How does a small protein grip a helical surface where greasy side chains lie among hydroxyl groups and charges? Covering nonpolar atoms is favorable, but polar groups stripped of water need new partners. This is the problem posed by a site on a DRBM domain-containing protein from Agaricomycetes.

Target sequence: MSQPSGYKMELNNYLQIRFRSTASLSWVYERVGPDHALQWTAIAYINNIEYGRGTNSQKGAAAEIAAYQTLVALSTSTS

Starting minibinder, 66 residues: SEIEEILSGMSPKELLRLIFEIIIALEEGGGNGENDKDLRELLEILQRILREKEEKEQAAAAEAQQ

Here is the predicted structure of the unmutated complex.
């Protein structure tokens, strides 16, 4: 079934609202594992620094995990 | 407090949404000093709760692996 997360949307929204651009954010996707058990690793970079990554059988879910880690890192860097 | 217990029951997604809304409001909001103090206090509480949830999640994951 679908995974109700929306972290990638939240990340895009935050960057757009605070910095008026998502240009600092980039994504890399890698296929890992054998063909019949393929996994996806998604990696999120902000200004070319890795902020989060996730692995899942679904590419979108991998991106959600990476986005979540990125948001957590951003939430603690504002001290 | 009852407020902190309610916040601790919220999901990480809900906590993050509140945290970032407060950060944005503090940066963009026209500097009503009294509101800013309450917002900063709430922000610190939310950040602490999220950090505690993340530390517990990582500790549990580490113990489950070995």
């Amino acid at each position: 079934m679908s995974q109700p997360s929306g972290y990638k949307m939240e990340l895009n929204n935050y960057l757009q609202i605070r910095f008026r651009s998502t240009a600092s954010l980039s994504w890399v996707y890698e296929r890992v594992g054998p063909d019949h058990a393929l996994q996806w690793t998604a990696i999120a970079y902000i200004n070319n620094i890795e902020y989060g990554r996730g692995t899942n059988s679904q590419k979108g879910a991998a991106a959600e995990i990476a986005a979540y880690q990125t948001l957590v890192a951003l939430s603690t860097s504002t001290s | 407090s009852e407020i902190e217990e309610i916040l601790s029951g919220m999901s990480p997604k809900e906590l993050l949404r509140l945290i970032f809304e407060i950060i944005i409001a503090l940066e963009e909001g026209g500097g009503n000093g009294e509101n800013d103090k309450d917002l900063r206090e709430l922000l610190e509480i939310l950040q602490r709760i999220l950090r505690e949830k993340e530390e517990k999640e990582q500790a549990a994951a580490a113990e489950a692996q070995q």

All structures and effects on binding described here are computed, not measured. Each candidate carries substitutions in the binder and is compared with its parent, the best design so far.

How would you classify the effect of L16F/I24A on affinity: enhancing, neutral or detrimental?

Prediction: Detrimental, so the parent stays. Both positions lie in the binder's second helix. L16 rests against target Y68, L71 and V72, and phenylalanine also reaches target Y7 and S75. Alanine gives up the contacts of I24 with target Y14 and I17. Either crowding or lost packing could be responsible.

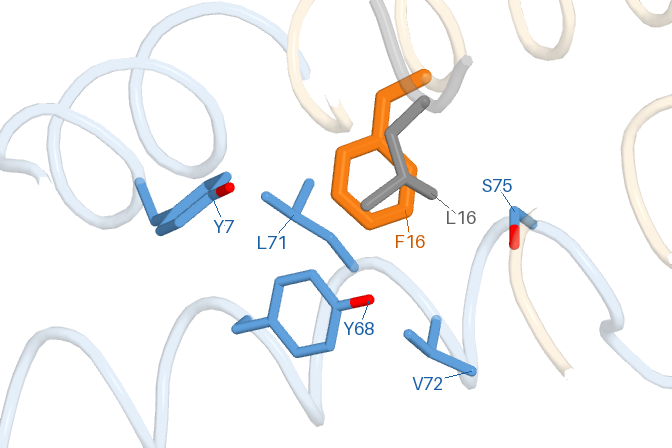
L16F beside target Y7, Y68, L71 and V72, with the old side chain gray, the new one orange and target residues blue. Dashes in these pictures mark polar contacts in a single prediction; some don't hold up in repeat predictions, and the text doesn't count them.

With L16H/E27D/E28D/L50F, does the binder become less sticky toward the target?

Prediction: Yes, far less sticky, with no reliable bound arrangement. Histidine brings polar atoms to the nonpolar patch under L16, and shortening E27 may strain its salt bridge to target R18. E28 and the third helix's L50 only graze the target in the parent. No single substitution can be blamed.

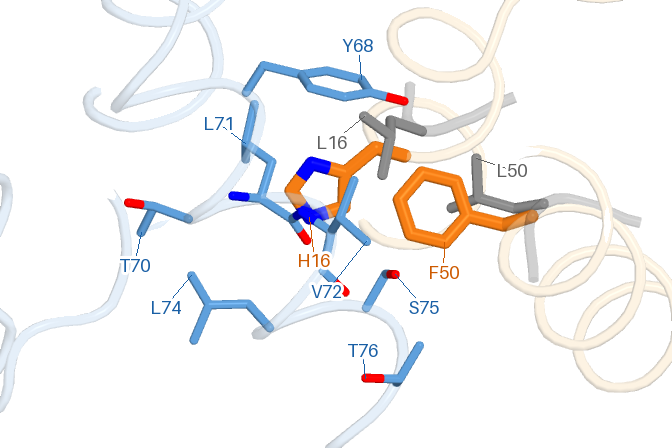
L16H and L50F laid onto the parent's pose, near target Y68, L71, V72 and S75.

Weaker or stronger: the binder with L16Y/E28P?

Prediction: Much weaker, and its placement is uncertain. Tyrosine must fit a ring and a hydroxyl where leucine meets target Y68, L71 and V72. Proline, lacking a backbone hydrogen-bond donor, may also disturb the second helix.

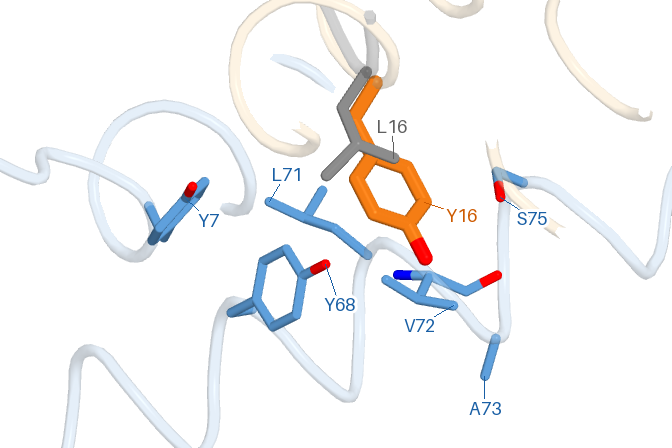
L16Y overlaid on the parent's pose, beside target Y7, Y68, L71 and V72.

Does I24R/L50Y compromise binding?

Prediction: Yes, severely, and no convincing complex forms. Arginine puts a charge where I24 lies against target Y14 and I17, while tyrosine adds bulk where L50 skims target S75. Either might obstruct the fit.

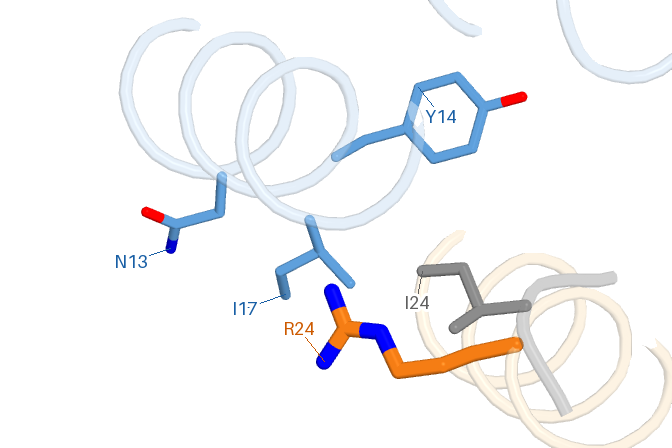
I24R laid onto the parent's pose, near target N13, Y14 and I17.

Is the effect of L16S/F20L on affinity enhancing, neutral or detrimental?

Prediction: Strongly detrimental, leaving the binding geometry unresolved. In the parent, F20 sits a helical turn from L16 and spreads its ring across target Y14, L71, L74 and S75. Shrinking both side chains probably removes too much nonpolar surface from the center of the interface.

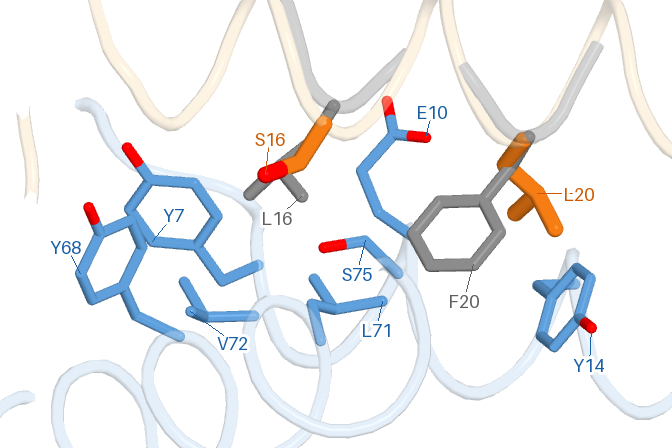
L16S and F20L overlaid on the parent's pose, facing target Y14, Y68 and L71.

Does R17E/F20K/E27R/E28A make the binder less sticky?

Prediction: Yes, much less, with no dependable placement. Binder R17 normally pairs with target E10, and binder E27 with target R18. The reversals would turn both attractions into repulsions, while lysine puts a charge in the place of the F20 ring. Any of these could be costly.

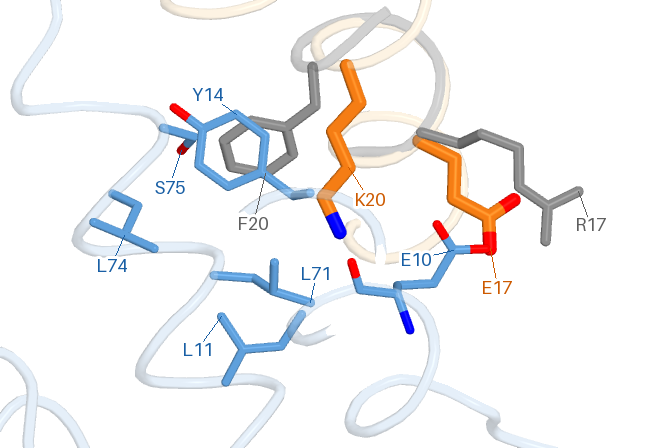
R17E and F20K laid onto the parent's pose, near target E10, Y14 and L71.

Is the binder with L16Q weaker or stronger?

Prediction: Far weaker, and it no longer settles clearly on the target. This lone substitution shows that position 16 matters. The likely reason is that glutamine's amide would lose water against target Y68, L71 and V72 without finding adequate hydrogen bonds.

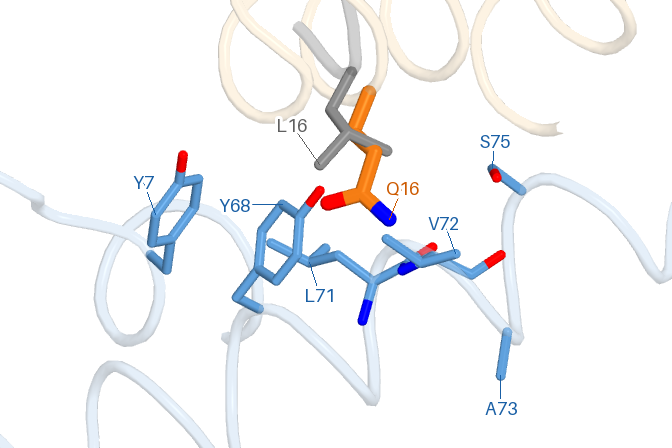
L16Q overlaid on the parent's pose, among target Y68, L71 and V72.

Can you tell whether E28D compromises binding?

Prediction: Binding is about the same, and the parent is kept. E28 only brushes target I17, and the shorter aspartate makes no lasting contact. Binder I23 also loses touch with target T78, apparently at little cost.

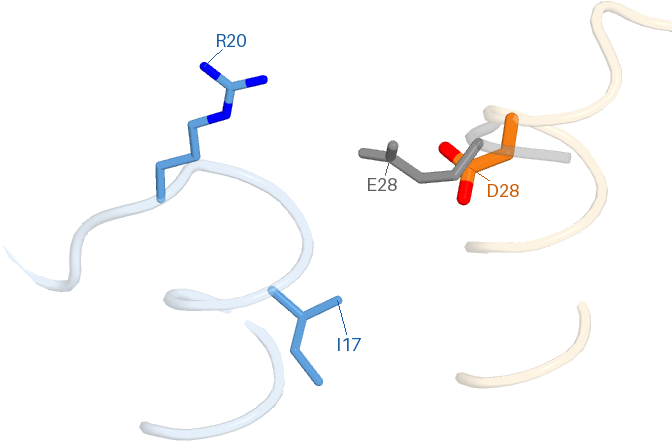
E28D near target I17 and R20.

Enhancing, neutral or detrimental: what is the effect of I19L/F20K?

Prediction: Highly detrimental, with no trustworthy bound structure. Exchanging I19, which touches target S75, for its isomer is chemically mild. Lysine is the likelier culprit, since burying a charge against target L71 and L74 is expensive, but the substitutions are not tested separately.

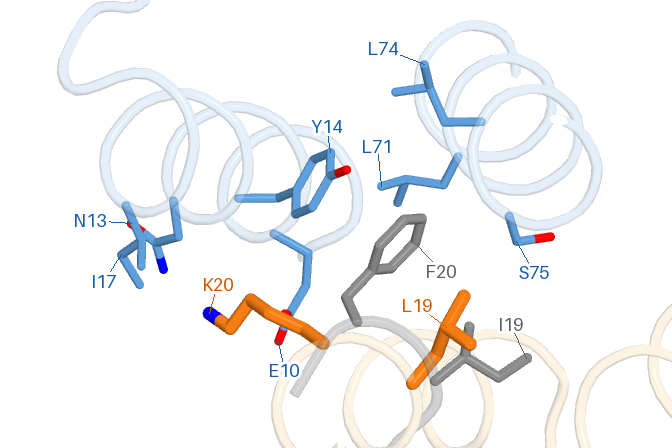
I19L and F20K laid onto the parent's pose, beside target Y14, L71, L74 and S75.

With K13M, does the binder lose stickiness?

Prediction: No, it becomes stickier, and this candidate is the new parent. K13, in the second helix, hydrogen-bonds to the backbone of target S5 and leans on target Y7. Methionine gives up that bond but nestles against target G6, Y7 and E10. A flexible, uncharged chain probably covers this surface at a lower cost in lost water.

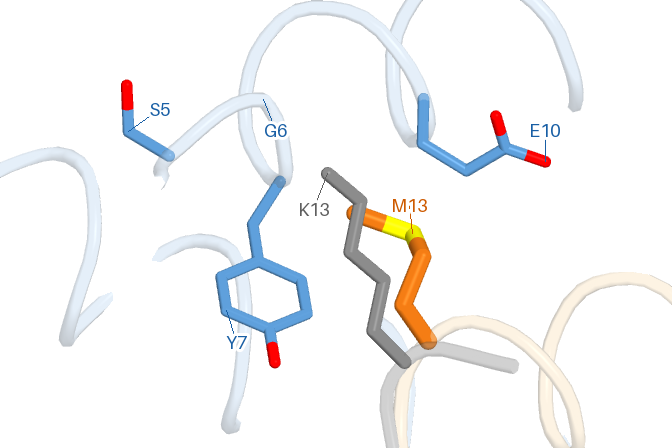
K13M beside target S5, G6, Y7 and E10.

Weaker or stronger: the binder with L16I/I19N?

Prediction: Much weaker. Isoleucine at 16 keeps target Y68 and L71 but loses target Y7. N19 adds a hydrogen bond to the backbone of target S75, and binder Q47 and R51 gain packing against target T76, yet binder I24 leaves target Y14 and I17. The new contacts apparently fail to repay the lost nonpolar packing.

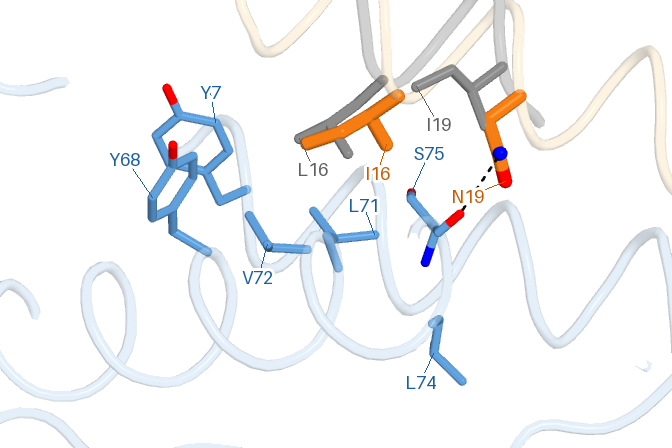
L16I and I19N near target Y7, Y68, L71 and S75.

Is binding compromised by L16A/A61N?

Prediction: No, it is strengthened, and both substitutions carry forward. Alanine surrenders leucine's contacts and merely grazes target S75. Binder M13 shifts from target G6 and E10 onto the vacated target Y68 and L71, while binder L50 gains target T76 and binder R17 loses its packing against target E10. Methionine may thus compensate for the smaller residue. Position 61, in the third helix, has no stable contact before or after.

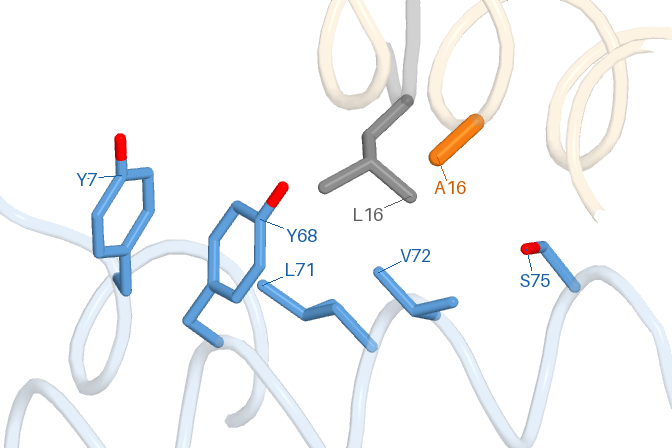
L16A beside target Y7, Y68, L71 and S75.

Would you call A16L/I23K/L50I/Q65N enhancing, neutral or detrimental?

Prediction: Enhancing, making this the parent. Restored L16 covers target Y7, Y68, L71 and V72, and binder M13 returns to target G6 and E10. Where I23 rested against target R18, lysine hydrogen-bonds to the backbone of target L74 and S77. Exposed carbonyls near this helix end may suit its charge enough to offset repulsion from target R18. I50 keeps target V72 but loses target T76, and position 65 remains unengaged. The credit belongs to the set.

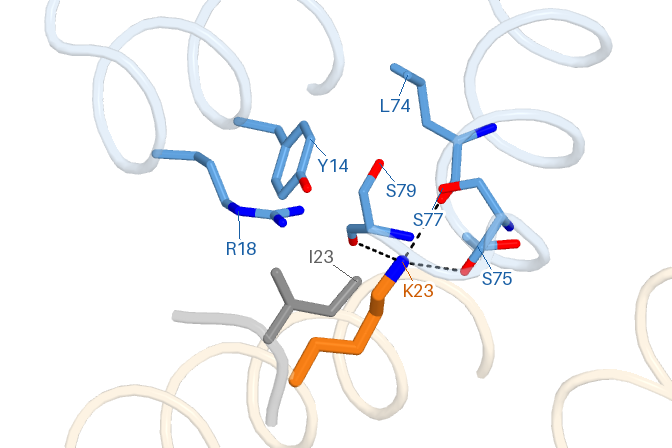
I23K near target R18, L74 and S77.

Does the binder become less sticky with I19Y/I50M?

Prediction: Yes, far less, and its position is poorly defined. Tyrosine may be too large for the space where I19 meets target S75, and methionine may fit target V72 less well than I50 does.

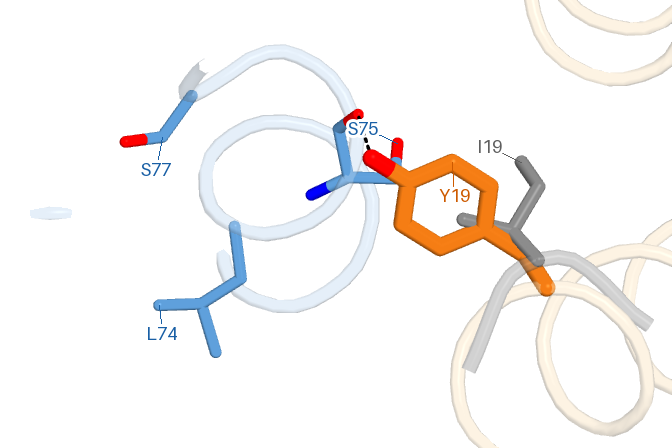
I19Y overlaid on the parent's pose, beside target L74, S75 and S77.

Is binding weaker or stronger with P12M/F20K/E27K/E54Q?

Prediction: Far weaker, with no credible complex. Lysines replace both the central ring and the acidic partner of target R18, plausibly adding buried charge and repulsion. Binder P12 on target Y68 and binder E54 on target V72 change too, so the causes remain entangled.

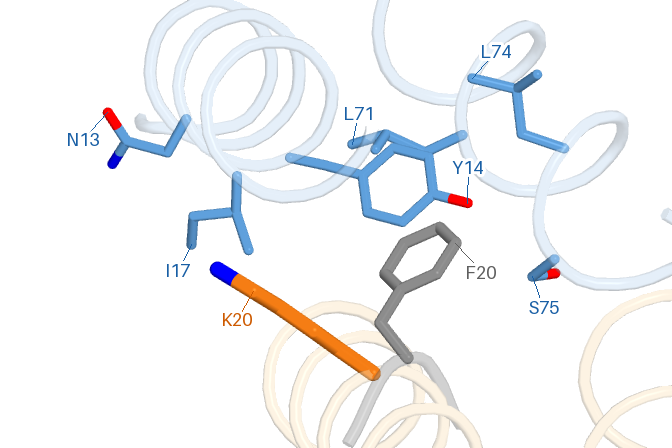
F20K laid onto the parent's pose, near target Y14, L71 and L74.

Does I6K/I24A compromise binding?

Prediction: It doesn't; it strengthens it, and the candidate becomes the parent. Position 6, in the first helix, has no lasting target contact with either side chain. I24 by now only brushes target I17, and alanine drops even that. The contacts do not explain the gain.

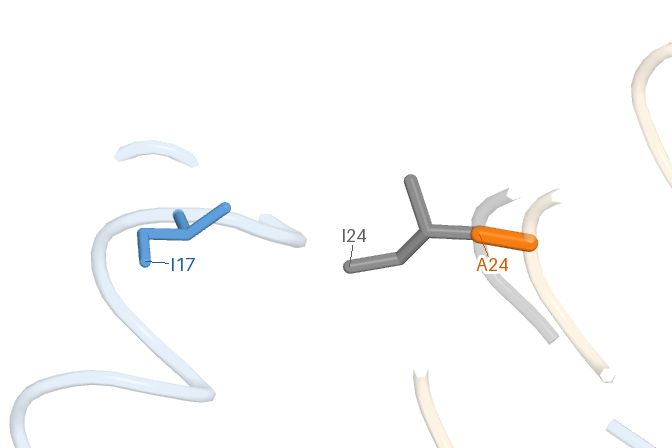
I24A beside target I17.

How would you classify L16H/R17T/F20I/E27D: enhancing, neutral or detrimental?

Prediction: Severely detrimental, with no reliable docking. Both central hydrophobic residues change, threonine cannot form the salt bridge to target E10, and aspartate may fall short of target R18. Packing and charge pairing probably suffer together.

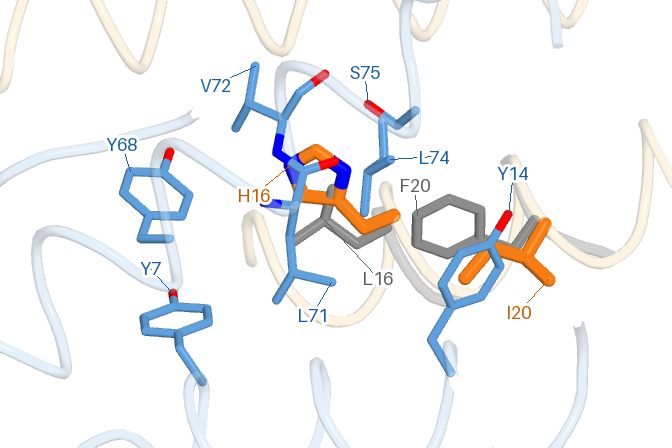
L16H and F20I overlaid on the parent's pose, facing target Y14, Y68, L71 and L74.

With L16M/R17K, is the binder less sticky?

Prediction: Yes, much less. M16 touches the same target residues as leucine. K17 still lies against target E10 but loses arginine's salt bridge, and binder I50 parts from target V72. Arginine's broad, forked tip may pair better with that glutamate, although methionine could share the blame.

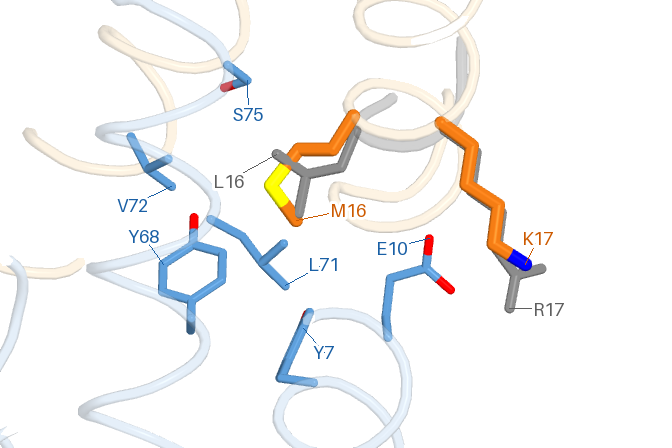
L16M and R17K near target Y7, E10, Y68 and L71.

The best design is the candidate that adds I6K/I24A. Relative to the start it carries I6K/K13M/I23K/I24A/L50I/A61N/Q65N, and it is predicted to bind far better, with a confidently modelled interface.

Final sequence: SEIEEKLSGMSPMELLRLIFEIKAALEEGGGNGENDKDLRELLEILQRIIREKEEKEQAANAEANQ

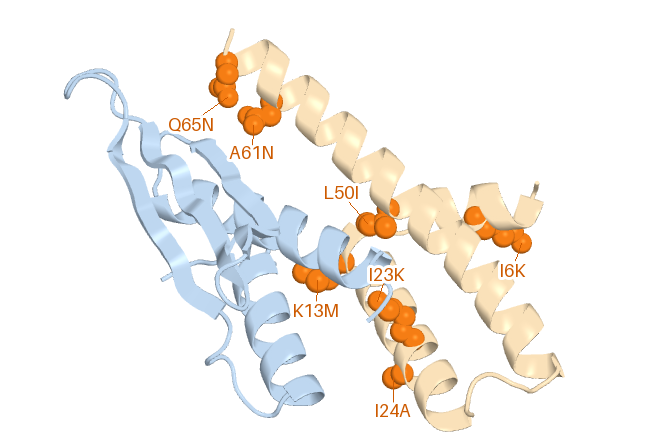
The final complex, with the target pale blue, the binder pale orange and side chains that differ from the start as orange spheres.

The predictions favor a binder whose second helix lays a nonpolar strip on the target: M13 against target G6, Y7 and E10, L16 against target Y7, Y68, L71 and V72, I19 against target S75, and aromatic F20 against target Y14, L71 and L74. Alanine is also tolerated at 16 in a design where M13 fills in. Around this strip they favor R17 paired with target E10, E27 paired with target R18, and K23 reaching the backbone of target L74 and S77. From the third helix, Q47 and R51 supply hydrogen bonds to target S75 and T76, while I50 and E54 cover target V72.

They disfavor polar residues at 16, most clearly glutamine. Candidates with rings at 16, replacements for I19 or F20, or changes to either salt bridge also fare worse, though always with other substitutions present.